# Shaping a nanobody against glutaredoxin

The target is a glutaredoxin from Gammaproteobacteria.

Target sequence: MFDSWFNSPKTSVTEVTRTPEEQARVDAATATLALYQYDSCMFCARVRRAIAALKLDIEIRDVMMNRDHYRDLMTFGGSTTVPCLRIGKDDDPARSEWMYESADIVAYLERRFGAGATG

Starting nanobody, numbered sequentially along the chain: QVKLEESGGGSVQTGGSLRLTCAASGRTSSIYAMGWFRQAPGKEREFVSGIMWFIGITGYADSVKGRFTISRDNAKNTVDLQMNSLKPEDTAIYYCAARSHLAIDTRAEKYAYWGQGTQVTVSS

Predicted starting complex, target first:
């Protein structure tokens, strides 16, 4: 769990507090998300910090060392630019939404999962 | 593929200490959180401790908080579990686990990669 989060990375998003039931609903919603990125990318780090601040359980997919992730990003997302958030199930990437630009991704996550959101 | 190997298990008296190490090899770029689980005979596998690989945030089960410390070594690609003030109820097979999600999770089914386990025995 996220209970030891108090020395979190710096981030531009508002940190959240949730009941265990609310967190379970959020975790169910984030099960369909994946962040395509690489570790040294500065814009990717911005998104990773937002994910941590919002206490989101999101899969991270490296595109530099994983040919399958790189190929899927190009094939289904239409660009190899990162960060990119895949919104949708892994087993149907052609029907997933592929959101580019770190600022847009952070805004989306904050709107969907930030303070006052229902998840 | 990701390969996880535990070491450091053994037998110790109540009040003693052990240090477990989990070494990751193979496609380690897939690892974003790691954890330790344990399983005593006849019981379900339970969460012990976890660490968010990139961010360094840690978590602990209530039963081990204050006695166990999880840490990572980026240069060695390892995660350690320092276990102090050991009790007979800590006796179990300890498993290292990893996942490609940013967050640690207390549920074993959320982890994709597992080690073979190392026995820890704490005698009265």
């Amino acid at each position: 769990m996220f209970d030891s989060w108090f020395n979190s990375p710096k981030t531009s998003v508002t940190e959240v507090t949730r009941t265990p039931e609310e967190q379970a609903r959020v975790d169910a919603a984030t099960a369909t998300l994946a962040l395509y990125q690489y570790d040294s990318c500065m814009f990717c780090a911005r998104v990773r910090r937002a994910i941590a601040a919002l206490k989101l359980d999101i899969e991270i997919r490296d595109v530099m060392m994983n040919r399958d992730h790189y190929r899927d990003l190009m094939t289904f997302g239409g660009s190899t630019t990162v960060p990119c958030l895949r919104i949708g199930k892994d087993d149907d990437p052609a029907r997933s939404e592929w959101m580019y630009e770190s600022a847009d991704i952070v805004a989306y996550l904050e709107r969907r999962f930030g303070a006052g959101a229902t998840g | 593929q990701v390969k996880l190997e535990e070491s450091g298990g053994g037998s110790v008296q109540t009040g003693g200490s052990l240090r477990l190490t989990c070494a990751a090899s193979g496609r380690t770029s897939s690892i974003y959180a790691m954890g330790w689980f344990r399983q005593a005979p006849g019981k379900e596998r339970e969460f012990v401790s976890g660490i968010m690989w990139f961010i360094g945030i840690t978590g602990y089960a209530d039963s081990v908080k204050g006695r166990f410390t999880i840490s990572r070594d980026n240069a060695k690609n390892t995660v350690d579990l320092q276990m102090n003030s050991l009790k007979p109820e800590d006796t179990a097979i300890y498993y290292c686990a990893a996942r490609s999600h940013l967050a640690i999770d207390t549920r074993a089914e959320k982890y994709a990669y597992w080690g073979q386990g190392t026995q820890v025995t704490v005698s009265s």

Every structure and binding outcome here is a computer prediction, not a measurement.

## I57->L / T106->I

We begin with two replacements in the binder. I57, in CDR2, only grazes target W5 and P9, while T106, in CDR3, has no lasting contact. Predicted affinity is far lower, and the mutant cannot be placed reliably on the target. Such faint contacts don't explain the loss, and we can't assign it to either replacement.

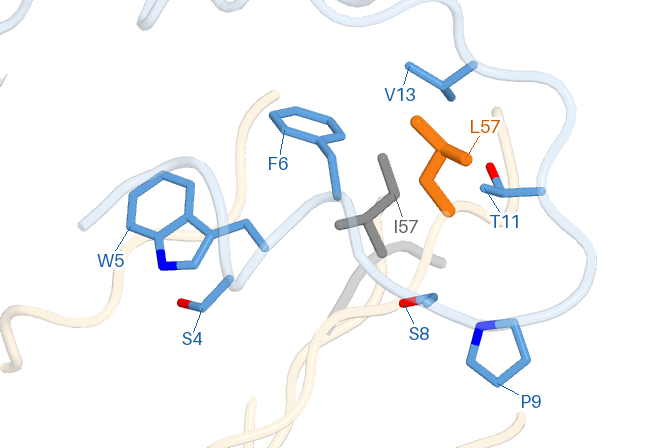
I57->L near target W5, F6 and P9, with the old side chain gray, the new one orange and target residues blue. In every panel, a dashed line is a polar contact in that particular model; the text goes by what most predictions agree on, which may be fewer bonds.

## R99->I

Binder R99, in CDR3, forms a salt bridge with D57 in a target loop. Isoleucine here is expected to reduce affinity sharply, and no dependable binding mode emerges. A hydrocarbon side chain cannot pair with a carboxylate, which is the likely cost.

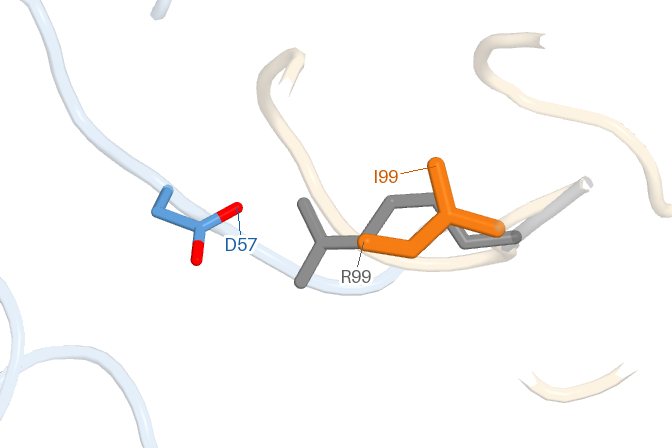
R99->I beside target D57, with the mutant overlaid on the earlier design's pose.

## G59->Y

In the binder's CDR2, G59 has no regular partner on the target. With tyrosine, predicted affinity is lower and the docking becomes uncertain. No lost contact accounts for this, though the ring may need more room than the site offers.

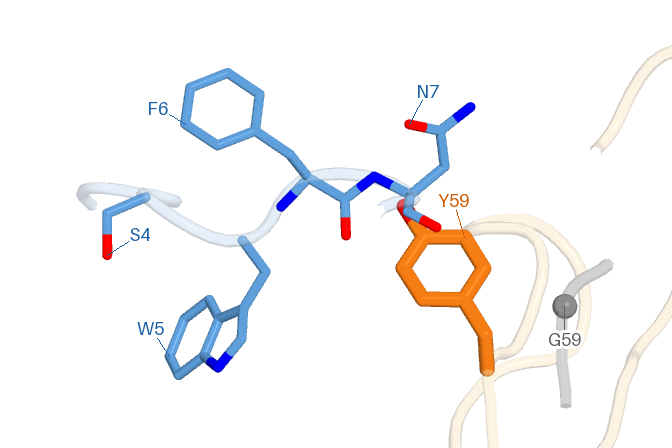
G59->Y near target S4, W5, F6 and N7.

## R99->Y

We return to binder R99 and its salt bridge with target D57. This mutant's predicted affinity is much lower, again without a trustworthy pose. Tyrosine can donate a hydrogen bond but, like isoleucine, is uncharged, so the position appears to need a positive charge.

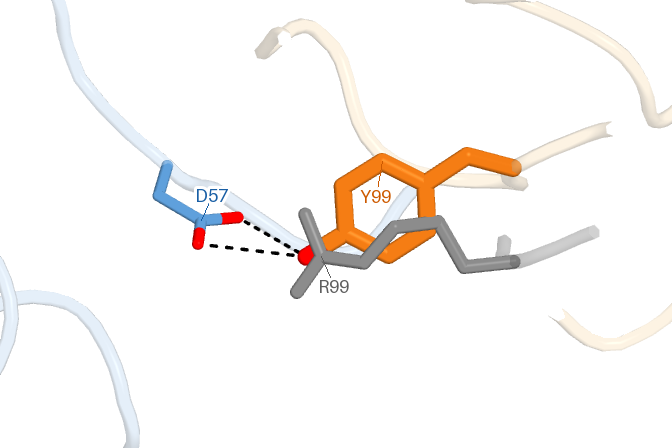
R99->Y beside target D57.

## F54->R

Binder F54, in CDR2, rests against target D39. Arginine is expected to reduce affinity greatly, and the model finds no convincing complex. An opposite charge near D39 evidently isn't enough. Perhaps the flat ring matters, or nearby target R48 repels the arginine.

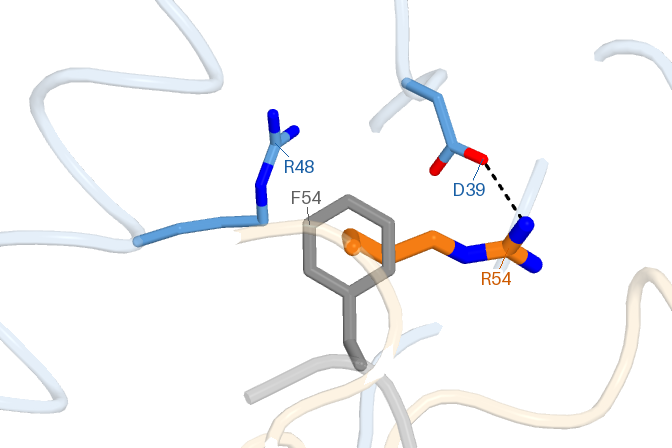
F54->R near target D39 and R48.

## D105->R

The starting design is still the running best, and its CDR3 residue D105 sits close to another negative charge, target D57. Reversing the binder's charge makes predicted affinity far higher. R105 forms salt bridges with target D57 and helix residue D27, and also leans on W5. Repulsion has probably given way to attraction. This mutant becomes the running best.

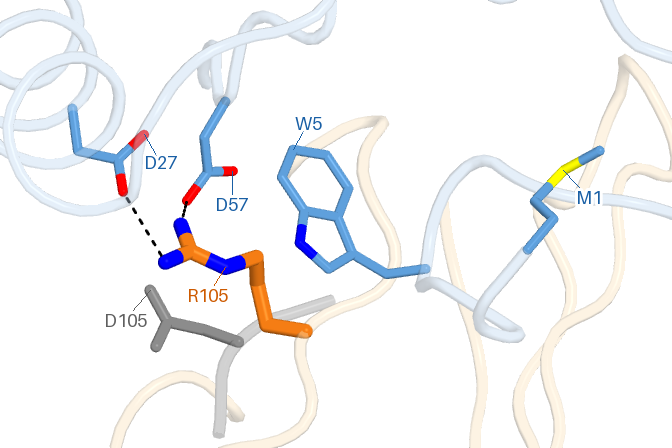
D105->R among target M1, W5, D27 and D57.

## S29->I

Over in CDR1, binder S29 touches target D62 and M65. Predicted affinity is lower with isoleucine. The new side chain still meets D62 but loses M65, suggesting that a branched hydrocarbon fits this partly charged spot less well than a small polar residue.

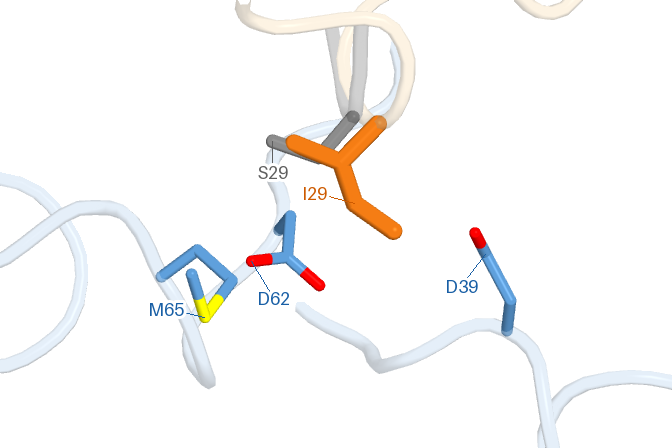
S29->I near target D39, D62 and M65.

## Y32->D / T58->M

Binder Y32, in CDR1, hydrogen-bonds to target Q37 and D39 and lies against I60. Binder T58, in CDR2, makes no consistent contact. Together the replacements are expected to reduce affinity severely, and the binding mode is unresolved. Trading the ring for an acid near D39 is a plausible cause, but we can't separate it from the methionine.

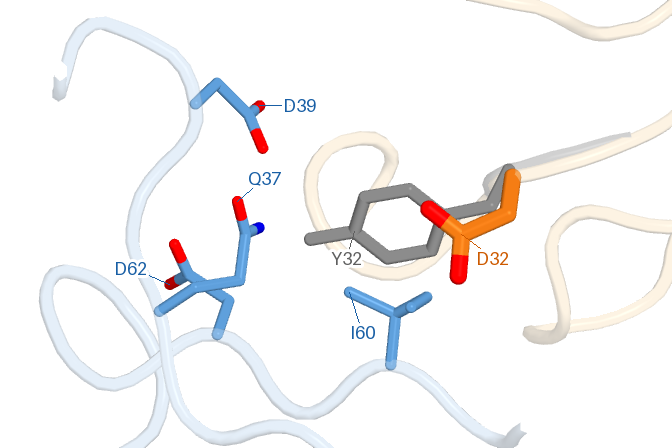
Y32->D near target Q37, D39, I60 and D62, overlaid on the earlier design's pose.

## L102->M

In CDR3, binder L102 nestles among target R48 and I51, on a helix, and I60, on a strand. Its backbone hydrogen-bonds to target I58. Predicted affinity is higher with methionine, which keeps the side-chain partners but not that bond.

Elsewhere, binder F54 and I55 reach target R48 and R49, while binder Y32 loses its bond to D39 and binder M52 leaves A52. A more flexible side chain may let the interface resettle. We carry M102 forward.

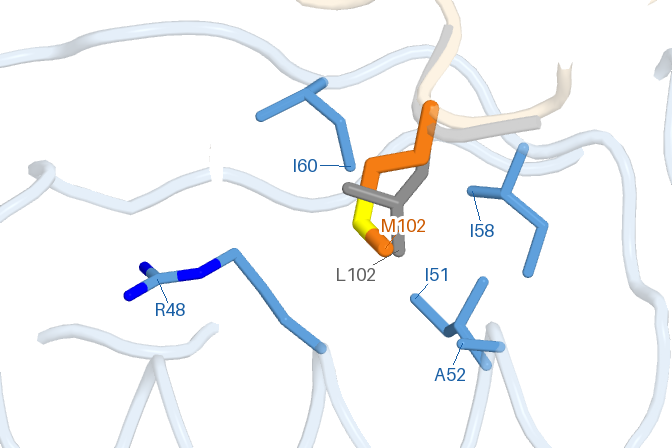
L102->M among target R48, I51, A52, I58 and I60.

## Y32->R

In the running best, binder Y32 lies against target I60. Arginine brings a much lower predicted affinity. Yet it keeps I60 and forms salt bridges with target D39 and D62, and binder R27 pairs with target D68. Meanwhile, binder S29, F54 and I55 lose contacts. The new charge pairs apparently can't make up for the tyrosine and the surrounding fit.

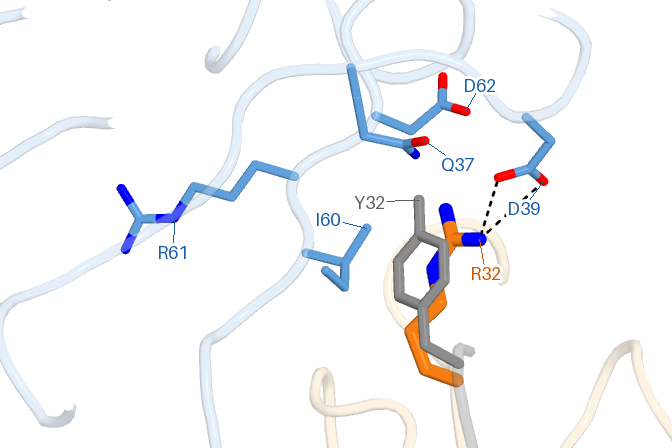
Y32->R near target Q37, D39, I60 and D62.

## S100->A

Binder S100, in CDR3, makes a backbone-to-backbone hydrogen bond with target I60. Removing its hydroxyl is expected to reduce affinity. The backbone bond survives and binder Y32 regains target D39, but binder F54 and I55 part from R48 and R49. Serine may help position the loop, although its own contacts don't explain the result.

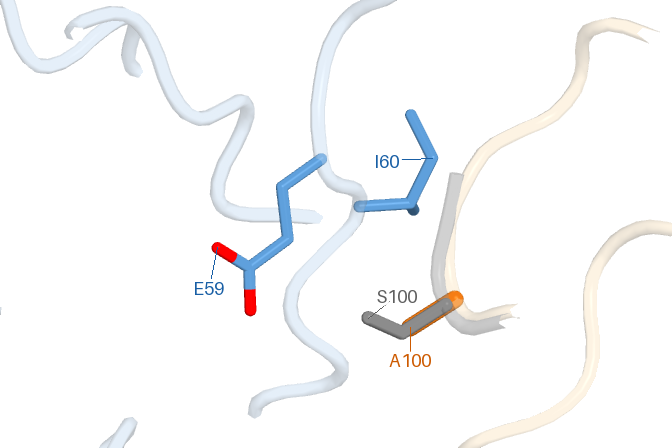
S100->A beside target E59 and I60.

## A103->F

Binder A103, also in CDR3, touches target W5 and D57. With phenylalanine, predicted affinity is higher. The ring keeps both partners and extends to target I51, A52, K55 and L56, probably covering nonpolar surface beyond alanine's reach. Binder R27 also meets target N66, though binder H101 loses its hydrogen bond to D57. F103 joins the running best.

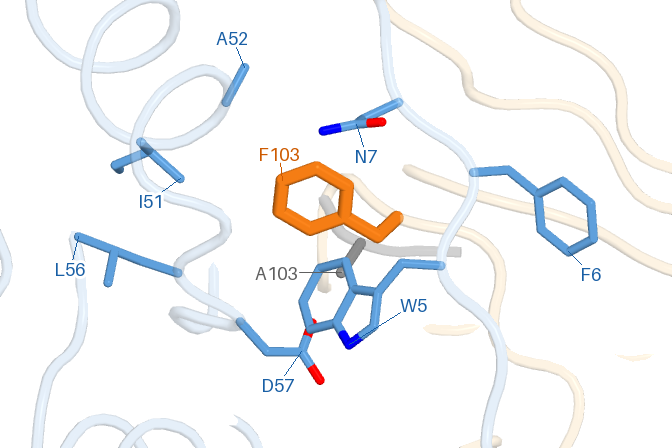
A103->F among target W5, I51, A52, L56 and D57.

## Y32->F

At this stage, binder Y32 hydrogen-bonds to target Q37 and rests on I60. Dropping just the hydroxyl is expected to reduce affinity substantially. The ring stays on I60, but the Q37 bond is gone. Taken with the aspartate and arginine mutants, this suggests that the site needs both the ring and its polar tip.

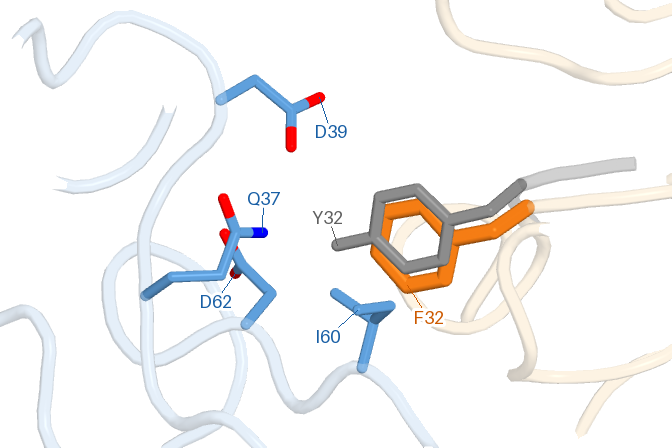
Y32->F near target Q37, D39, I60 and D62.

## S100->E

Back to binder S100, whose backbone pairs with that of target I60. Predicted affinity is far lower with glutamate. The backbone bond persists, but the new carboxylate sits near target E59, and repulsion is the likely penalty. Since alanine also falls short, small, polar and neutral seems the best fit.

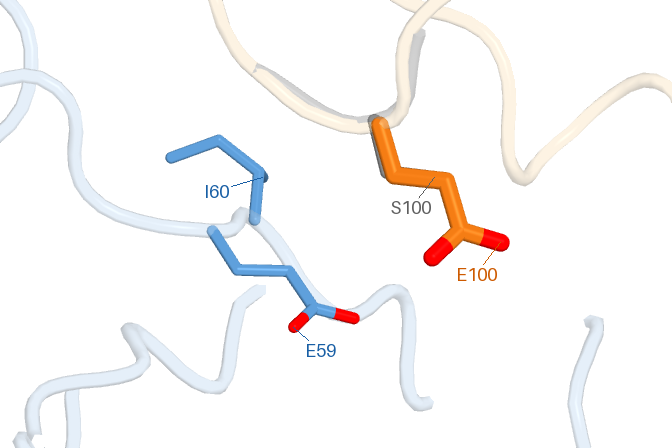
S100->E beside target E59 and I60.

## M52->E / I55->D

Both positions are in the binder's CDR2, where M52 touches target F6 and I55 now has no stable contact. The pair is expected to enhance affinity. Neither new acid engages the target steadily. However, binder W53 gains a hydrogen bond to target D39 and binder K110 a salt bridge with D27, while F103 loses target L56. The benefit may be indirect, and neither replacement can claim it alone. Both enter the running best.

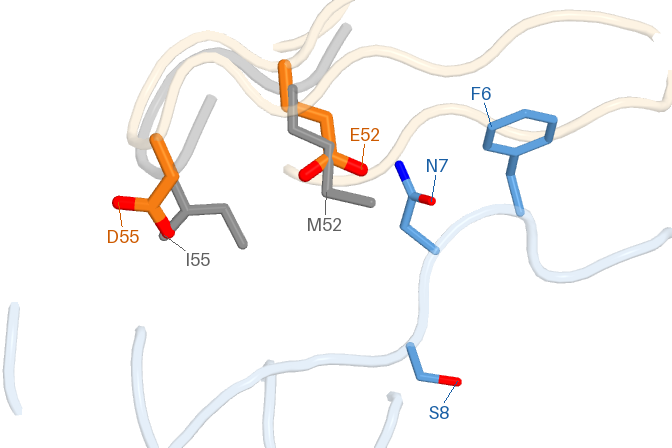
M52->E / I55->D near target F6, N7 and S8.

## F54->D / T58->H

Binder F54 now lies against target D39 and R48, while T58 only brushes F6. For this double mutant, predicted affinity is much lower. The nanobody shifts, D54 sits near the like-charged D39, and H58 finds no lasting partner. Binder W53 loses D39, and F103 loses I51. Repulsion and the missing ring are plausible causes, in keeping with F54->R, but histidine may contribute.

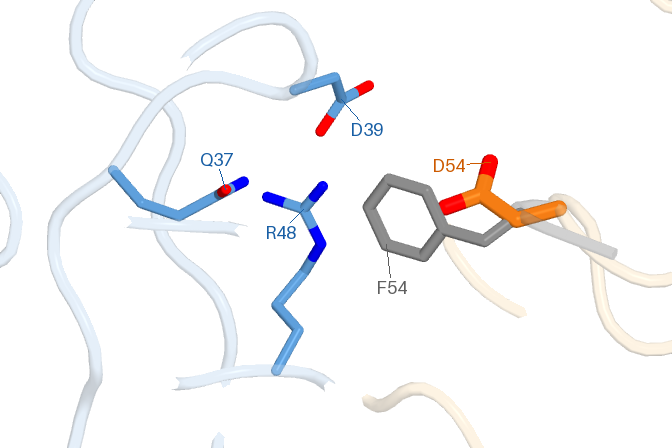
F54->D near target Q37, D39 and R48.

## M102->L

Binder M102 sits among target R48, I51 and I60, and this mutant restores the original leucine. Predicted affinity is essentially unchanged. Leucine meets the same residues, and binder S29 gains a hydrogen bond to target D62. Methionine's earlier advantage therefore seems modest or dependent on its surroundings. The running best keeps M102.

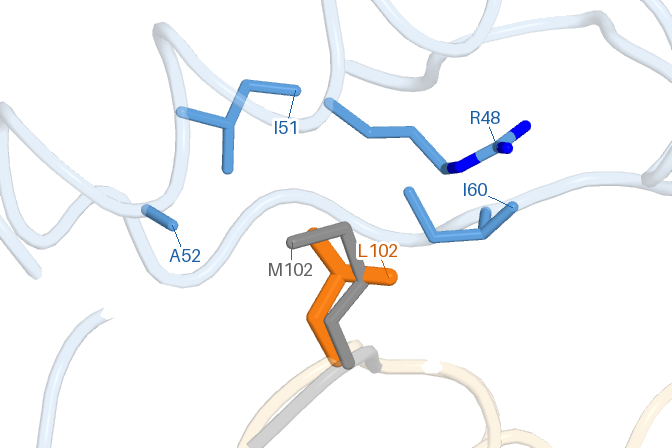
M102->L among target R48, I51, A52 and I60.

## The final design

The best design overall carries M52->E / I55->D / L102->M / A103->F / D105->R. Its predicted affinity is far higher than that of the starting nanobody, and its interface is modelled with confidence.

Final sequence: QVKLEESGGGSVQTGGSLRLTCAASGRTSSIYAMGWFRQAPGKEREFVSGIEWFDGITGYADSVKGRFTISRDNAKNTVDLQMNSLKPEDTAIYYCAARSHMFIRTRAEKYAYWGQGTQVTVSS

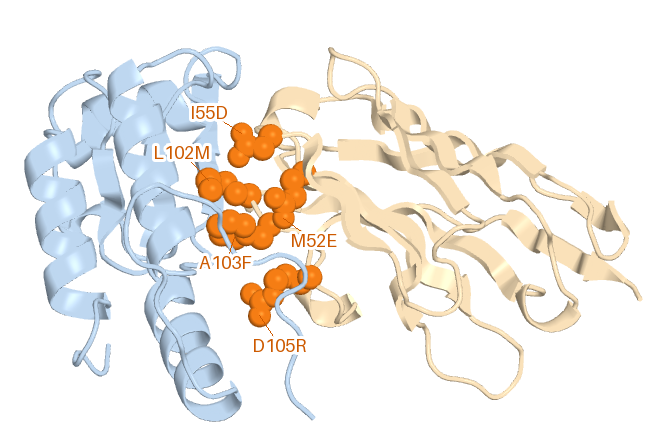
The final complex, with the target pale blue, the binder pale orange and side chains that differ from the start as orange spheres.

## What this target wants from a binder

The predictions favor positive charge in CDR3 facing the target's acids. Binder R99 pairs with D57, and R105 with D3, D27 and D57. Beside them, the models prefer nonpolar side chains: methionine or leucine at binder position 102, against target R48, I51 and I60, and phenylalanine at 103, against W5, I51 and A52. Binder residues 104 to 107 also line the target's N-terminal loop.

Along the target's strands, the favored residues are small, polar serines at binder positions 29 and 100, and tyrosine at 32, with its ring on I60 and its hydroxyl at Q37. Binder position 54 does best with its phenylalanine, against target D39 and R48. Acids at 52 and 55 are favored as a pair, without a clear direct role.

The predictions argue against removing the charge at binder position 99, placing acids near target D57, E59 or probably D39, and adding bulk at binder position 29 or 59. They also caution against arginine at 32 or 54: even on this acidic surface, a positive charge appears to be a poor trade for a well-seated aromatic ring.